A binder at this site has to cover a mostly helical surface where greasy side chains sit among charged and polar ones. Proline, valine and phenylalanine offer nonpolar surface to bury, while nearby lysine, arginine and asparagine need hydrogen-bonding partners or access to water. The target is the preprotein translocase subunit TatB from Pyramidobacter, possibly just one domain of it, and the binder is a nanobody. Every structure and binding outcome here is computed, and nothing has been measured.

Target sequence: MVVDARGLSCPQPVVEAKKAAATGEKEIEIFLDNPTSITNVTRFMTNQGYQLKTNDIQPDQSNKLVFVK

Starting nanobody: QVQLVESGGGLVQPGGSLRLSCAASGFISDDDLWSWVRQAPGEGFEWVSSIFGGGFTFDGDSAKGRFTTSRDDAKNTLYLQMSNLQPEDTGVYYCATHKVLSDDVSYLSWGQGTQVTVSS

A model of the two together, with the target as the first chain:
Amino acid sequence: MVVDARGLSCPQPVVEAKKAAATGEKEIEIFLDNPTSITNVTRFMTNQGYQLKTNDIQPDQSNKLVFVK
Amino acid sequence: QVQLVESGGGLVQPGGSLRLSCAASGFISDDDLWSWVRQAPGEGFEWVSSIFGGGFTFDGDSAKGRFTTSRDDAKNTLYLQMSNLQPEDTGVYYCATHKVLSDDVSYLSWGQGTQVTVSS
């Protein structure tokens, strides 16, 4: 499952992560574009039982985070 | 529709503390987002912090280490405990909620705000 949260103002990236986690998908990819969102989304997804598998920098300098449970 | 009323603002000296309250007049579920947002004079809105049901909180950069967000479900109230306040924290503080697991944006609610002034 892929979630694009780039360009969203806080707290909206965490809201999108919560919607994704509620689907029960075992692998969720989230695109984020600022450090505050990366920190808060990572804390939230970990609280939901996911582990951060990878964090890759994209050509536009944003981050792709992959969460698995 | 949920109605929100903020209170607890006031005038405080730099380094001081305030506790803001946001009383809700309707049901707010564990999945709903409750947020504090502020607006300084002449500025846009700045997100301060948010909380989900179950107590998971997350903060904006301005709040880290100084502000604590909590909710009391028995009183249907959101709190913002502010400490070490500085003049740049001056502004109107708003409480807001929205339904996270609904695609209907009509569930977004805002309070009228409470003024916080940090001045010598």

Numbering runs sequentially along each chain, without an antibody scheme. At the start, the binder's L33, W47 and F58 gather around the target's P11. Binder F52 and F56 both touch target F44, and binder H98 and V100 meet target V15. Binder D31 forms a salt bridge with target K18, while the backbones of binder T57 and D59 hydrogen-bond to target R43 and N40. Each variant is made from, and compared with, the best design so far, called the template. Substitutions are always in the binder.

The first variant is D30S+F52L+V100I. D30 in CDR1 has no steady contact, F52 in CDR2 lies against the target's V14, K18 and F44, and V100 in CDR3 touches V15 and K18. The variant is predicted to bind more weakly. It yields no reliable model of the complex, so the loss cannot be traced to any one substitution.

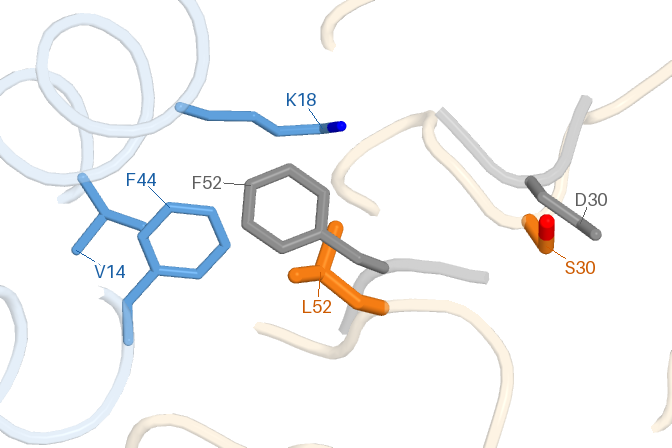
F52L and D30S are shown with target V14, K18 and F44, with old side chains gray, new ones orange and target residues blue. Each close-up shows one of several predicted models, with close polar atoms joined by dashes; the text goes by what most predictions agree on, which may be fewer bonds.

L33W changes a CDR1 leucine that rests on the target's P11. Predicted binding is much weaker, and no dependable pose emerges. Tryptophan often stacks well on proline, but its double ring may need more room than this position has.

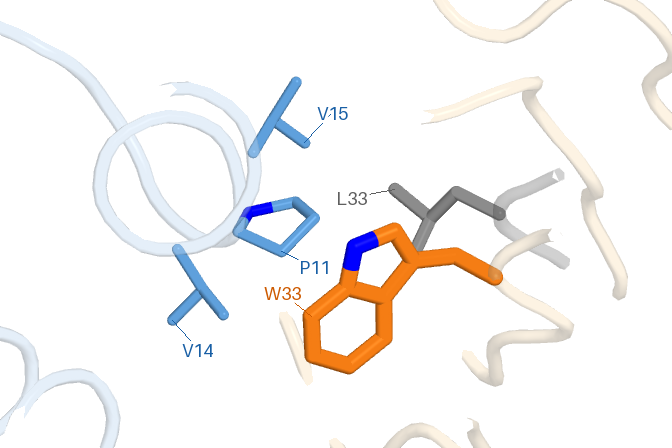
L33W is shown with target P11, V14 and V15.

In L33F+S35V+F58M, all three original residues face the target's P11: L33 presses on it, S35 grazes it, and F58 in CDR2 covers it along with V14 and N40. This combination is predicted to bind much more weakly, with no trustworthy placement. Reshaping several sides of one nonpolar cluster plausibly spoils its fit.

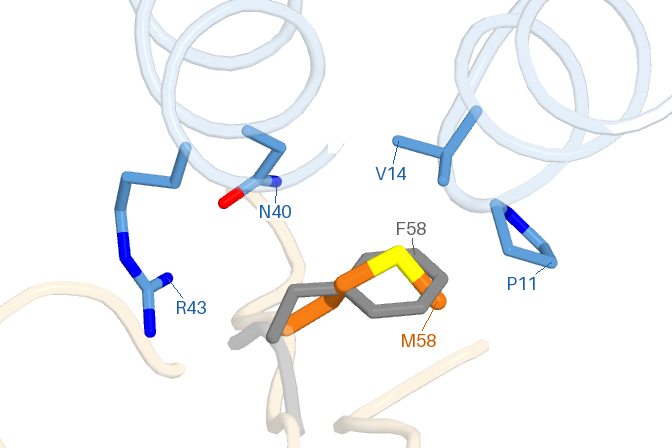
F58M is shown with target P11, V14, N40 and R43.

F56M replaces the CDR2 ring that lies across the target's R43, F44 and N47. The prediction is for much weaker binding, and the complex cannot be modelled with confidence. Methionine is also hydrophobic, but it probably cannot replace a flat, rigid face against aromatic, guanidinium and amide groups.

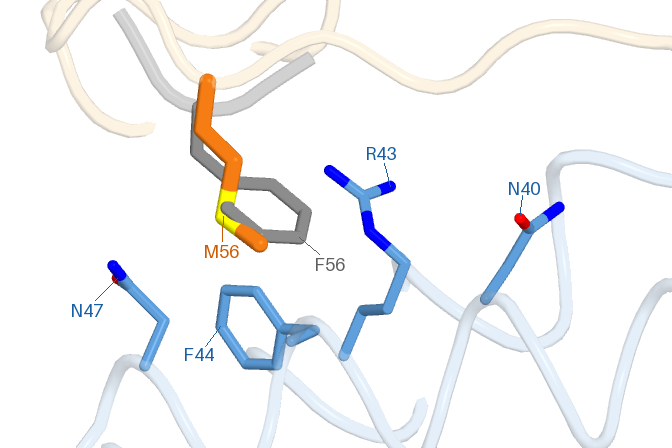
F56M is shown with target N40, R43, F44 and N47.

Next comes S50H+V100I+D103T. S50 in CDR2 only brushes the target's P11, V100 touches V15 and K18, and D103 in CDR3 has no steady partner. The variant is predicted to bind more tightly and becomes the template. H50 now sits against P11, I100 keeps the valine's contacts, and T103 makes no lasting contact. The target's C10 also trades binder W47 for F58. Filling space beside P11 is an attractive explanation, though this variant cannot apportion the credit.

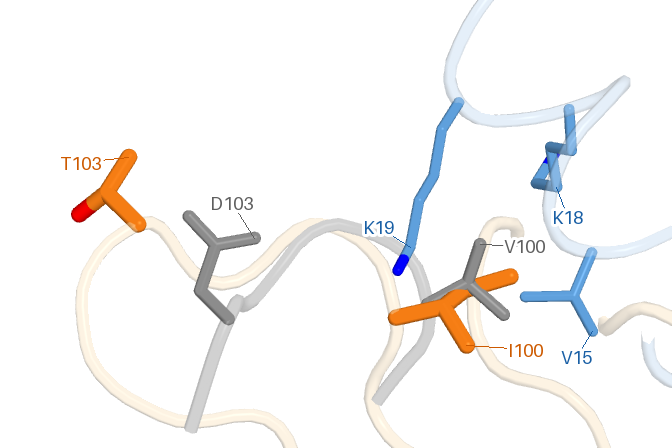
V100I and D103T are shown with target V15, K18 and K19.

F52L+H98M+Y107V alters the ring touching the target's V14, K18 and F44, plus two CDR3 residues without steady contacts in this template. It is predicted to bind much more weakly. L52 keeps K18 and F44 but loses V14, and neither M98 nor V107 engages the target. The backbone of binder S102 gains a hydrogen bond to target K19, but binder L101 leaves that lysine, and D31 loses both its packing and its salt bridge with K18. These changes suggest that the loops shift unfavorably.

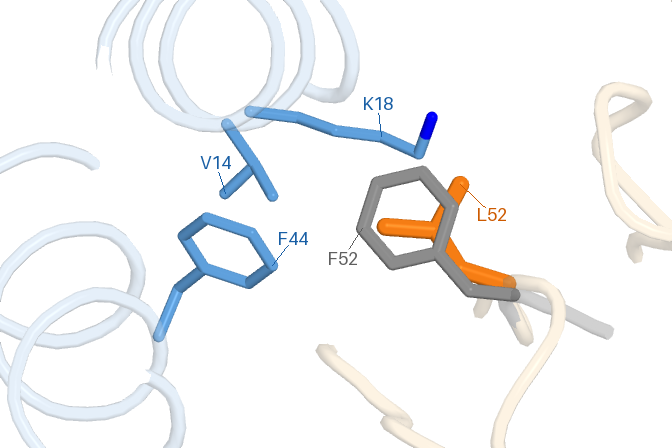
F52L is shown with target V14, K18 and F44.

F52L+G55D+H98M again changes F52, against the target's V14, K18 and F44, and the unengaged H98, this time with G55, a CDR2 glycine that has no steady contact. Here predicted binding is tighter, and all three substitutions enter the template. L52 again touches K18 and F44, while D55 and M98 have no stable partners. The D31 salt bridge survives, and binder L101 gains contact with K18. Because the previous variant shares F52L and H98M, the difference lies in adding D55, keeping Y107, or both, perhaps through loop shape.

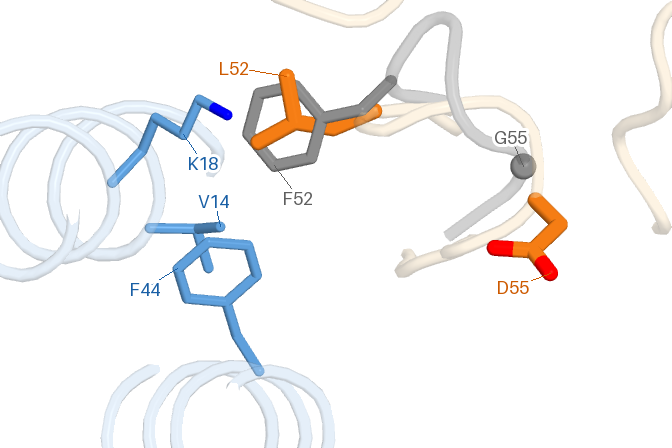
F52L and G55D are shown with target V14, K18 and F44.

T57Q changes a CDR2 residue whose backbone hydrogen-bonds to the target's R43. The variant is predicted to bind more weakly. Q57 retains that bond, so the contacts do not explain the loss. Threonine's branched side chain may help hold the backbone in an extended shape.

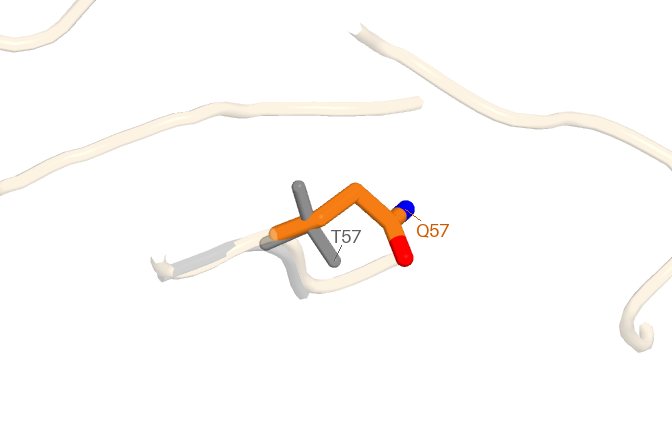
T57Q is shown, with no target residue close enough to be drawn.

F58V substitutes the ring that now spans the target's C10, P11, V14 and N40. Much weaker binding is predicted, without a credible pose. Valine is probably too short to bridge the C10 loop and the neighboring helices, leaving a gap in the interface.

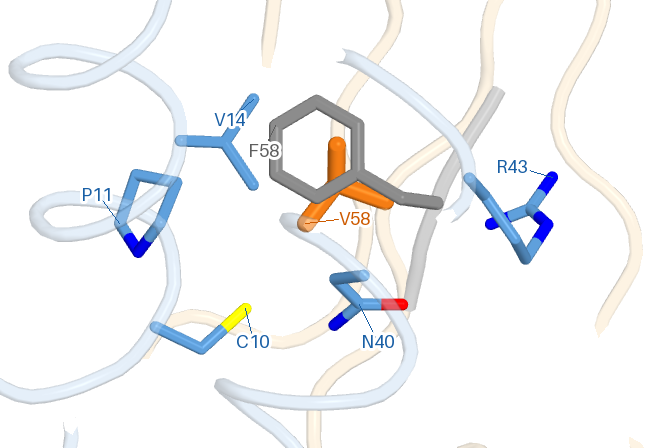
F58V is shown with target C10, P11, V14, N40 and R43.

L52W replaces the leucine lying against the target's K18 and F44. This variant is expected to bind much more weakly. W52 reaches V14, V15 and K18 but abandons F44. Binder D31, I100 and L101 all stop packing against K18, although the T103 backbone gains a hydrogen bond to K19. The bulky indole seems to disrupt the arrangement around K18, costing more than its new contacts return.

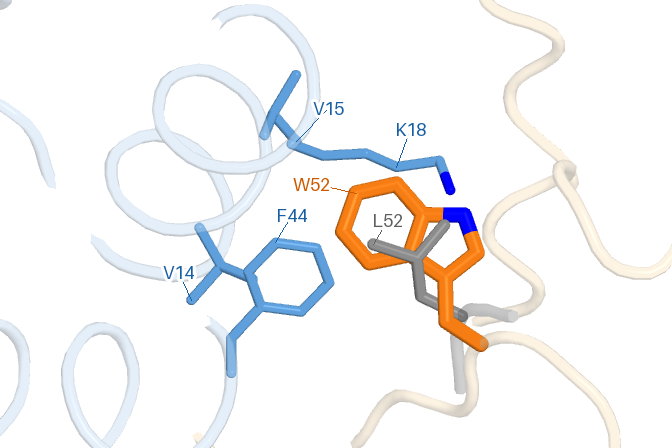
L52W is shown with target V14, V15, K18 and F44.

V105P changes a CDR3 valine with no steady contact. The variant is predicted to bind more tightly, and it takes over as the template. P105 has no steady contact either, so the interface offers no direct explanation. Proline restricts backbone rotation and may favor the loop shape used in binding.

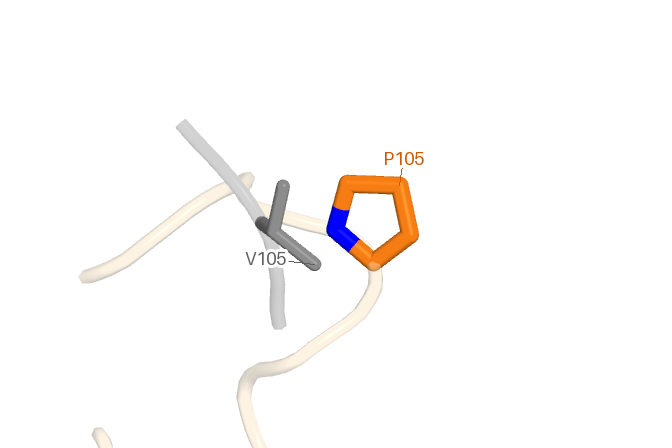
V105P is shown, with no target residue close enough to be drawn.

M98N acts on a CDR3 methionine that, in the current template, touches the target's V15. Predicted binding weakens. N98 makes no lasting contact, as might be expected of a shorter, polar side chain facing a valine that offers it no hydrogen bond.

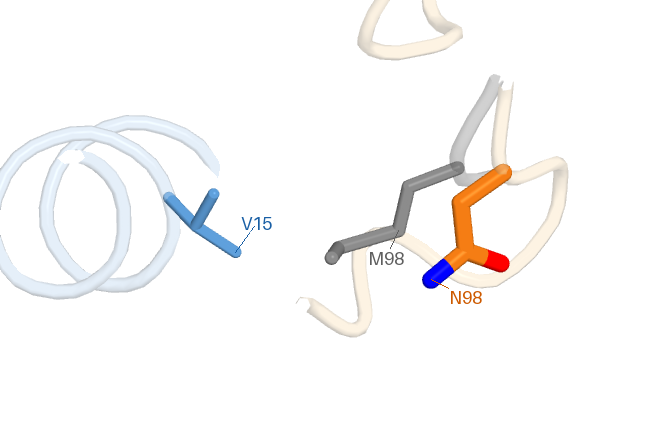
M98N is shown with target V15.

F56M+D59F+L101R involves the ring on the target's R43, F44 and N47, the aspartate whose backbone bonds to N40, and the CDR3 leucine against K18, K19 and A22. The variant is predicted to bind much more weakly and has no reliable pose. F56M was already damaging alone and may suffice. An arginine beside two lysines could add repulsion, but that effect is not isolated.

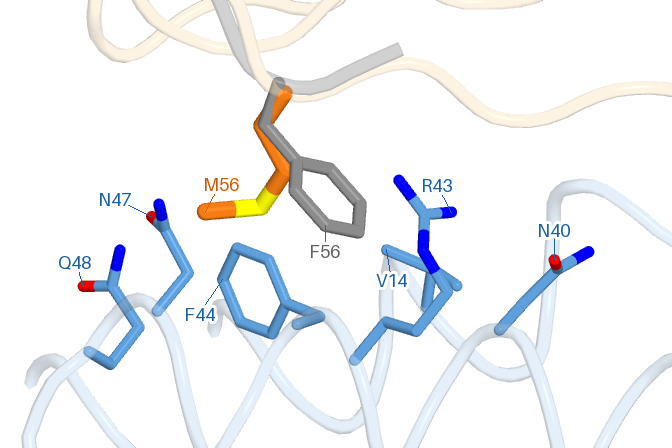
F56M is shown with target V14, N40, R43, F44, N47 and Q48, with the variant laid onto the template's pose.

D31Y+H50S+L52F replaces the salt-bridge partner of the target's K18 and restores two starting residues, in place of H50 on P11 and L52 on K18 and F44. The computed outcome is much weaker binding. Y31 still touches K18 but cannot pair with its charge, and S50 hardly reaches P11. F52 adds V14 and V15, target C10 passes from F58 back to W47, and binder I100 and L101 lose K19. Losing the salt bridge and loosening the packing at P11 are both plausible causes.

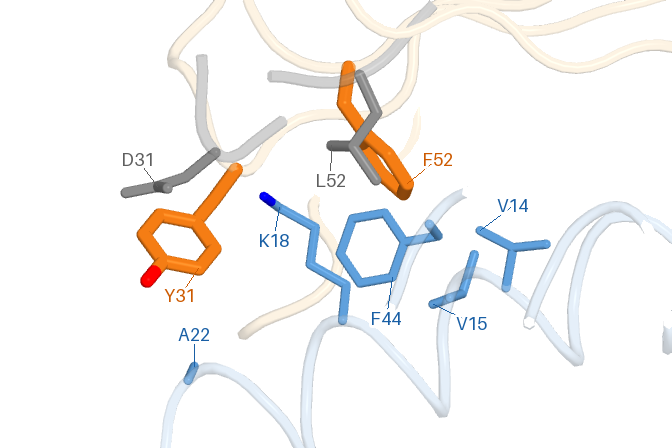
L52F and D31Y are shown with target V14, V15, K18, A22 and F44.

L33F, now on its own, changes the leucine on the target's P11. It is predicted to bind much more weakly. F33 touches P11, V14 and V15, and binder H50 and D61 gain packing against target C10 and T36, respectively. However, I100 loses K19, and L101 loses K19 and A22. The larger ring may wedge the helix away from CDR3, consistent with the result for tryptophan here.

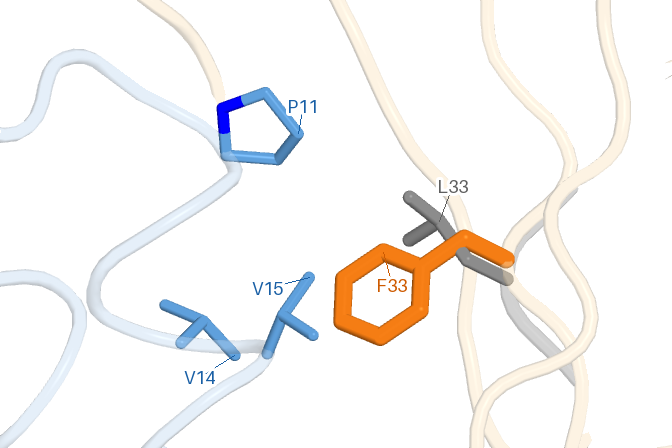
L33F is shown with target P11, V14 and V15.

H50S alone reverts the histidine that sits against the target's P11. Binding is predicted to be much weaker. S50 only skims the proline, and target C10 again swaps F58 for W47. This isolates the value of H50 in this template: its ring probably fills space that serine leaves open and helps seat F58.

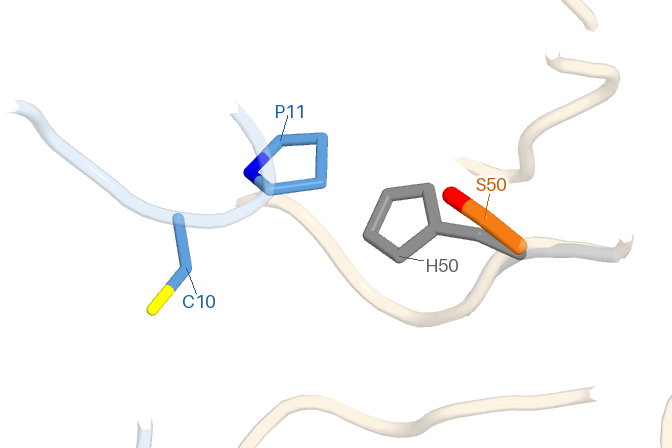
H50S is shown with target C10 and P11.

L33N+F56A+F58Y changes the leucine on the target's P11, the ring on R43, F44 and N47, and the ring on C10, P11, V14 and N40. This set is predicted to bind much more weakly, and no convincing complex forms. Removing a ring while adding polar groups to the nonpolar cluster is a likely cause, though the separate effects are unknown.

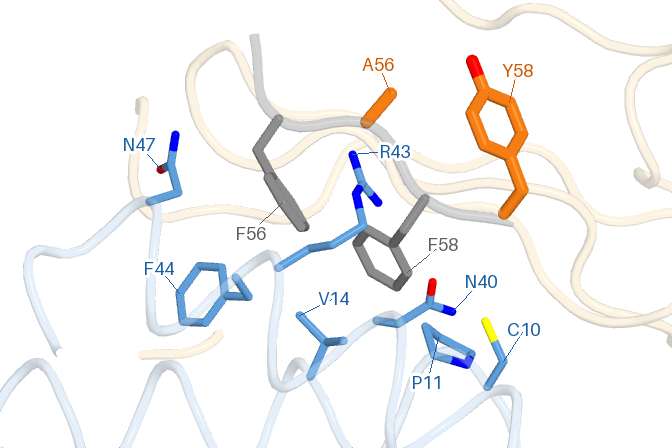
F58Y and F56A are shown with target C10, P11, V14, N40, R43, F44 and N47, with the variant laid onto the template's pose.

L33F+L52V+F56V alters the leucine on the target's P11 and both residues touching F44, which also reach K18, R43 and N47 between them. Predicted binding is much weaker, with the pose left uncertain. L33F is unfavorable by itself, and two short valines probably leave F44 poorly covered.

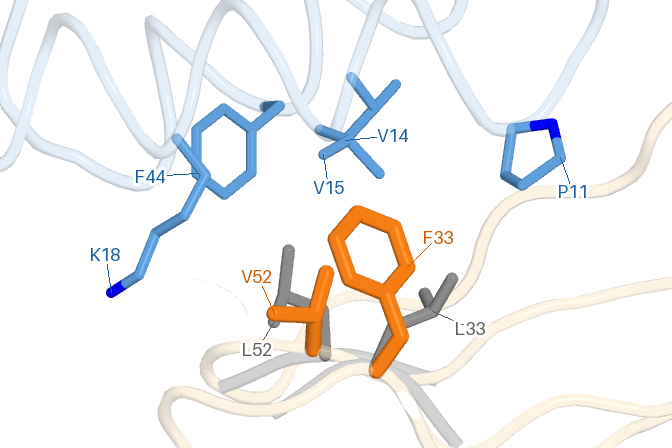
L33F and L52V are shown with target P11, V14, V15, K18 and F44, with the variant laid onto the template's pose.

T57A trims the threonine whose backbone bonds to the target's R43. The variant is predicted to bind more weakly, although A57 keeps the bond. Since both a longer and a shorter replacement lose ground, threonine may matter for local structure in a way the contacts do not reveal.

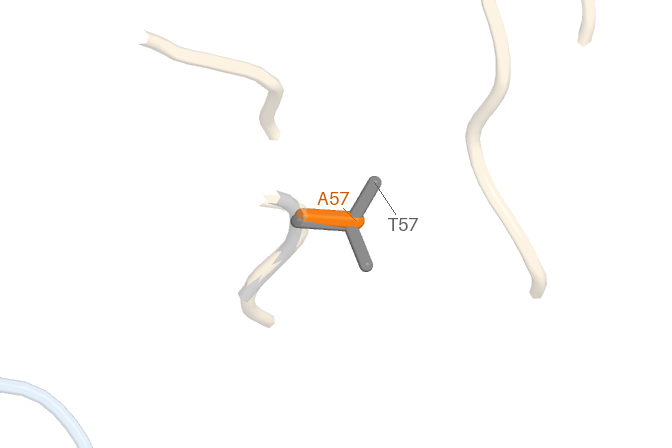
T57A is shown, with no target residue close enough to be drawn.

The best design overall carries S50H+F52L+G55D+H98M+V100I+D103T+V105P. It is predicted to bind much more tightly than the starting nanobody, and its interface is modelled with confidence.

Final sequence: QVQLVESGGGLVQPGGSLRLSCAASGFISDDDLWSWVRQAPGEGFEWVSHILGGDFTFDGDSAKGRFTTSRDDAKNTLYLQMSNLQPEDTGVYYCATMKILSTDPSYLSWGQGTQVTVSS

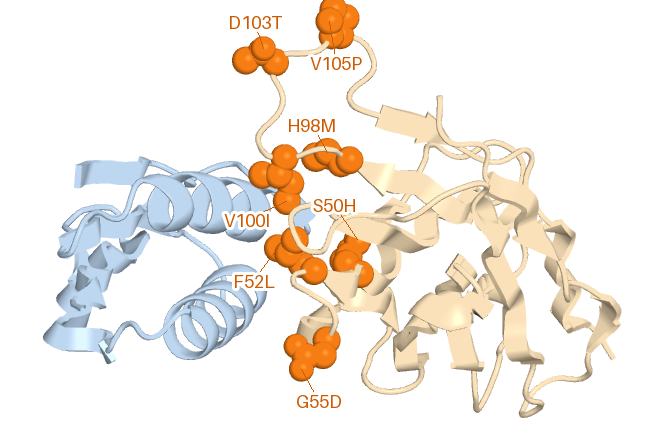
The whole final complex is shown with the target pale blue, the binder pale orange and the side chains that differ from the start as orange spheres.

The predictions favor a closely fitted cluster around the target's P11, made of binder L33, W47, H50 and F58. Position 33 suits leucine over larger aromatics, position 50 suits histidine over serine, and position 58 suits a ring that also reaches C10, V14 and N40. The target's R43, F44 and N47 call for a flat aromatic at binder position 56, with leucine rather than tryptophan beside it at 52.

Along the helix bearing the target's V15, K18, K19 and A22, the favored design places nonpolar M98, I100 and L101, with D31 answering the charge of K18. It retains hydrogen bonds from the backbones of T57 and D59 to target R43 and N40, and from D61 to T36. Threonine at 57 and proline at 105 are preferred, possibly for the shape they give the binder. The predictions argue against removing the rings at 50, 56 or 58, putting a short polar residue at 98, and adding bulk that gains local contacts at the expense of those on K18 and K19.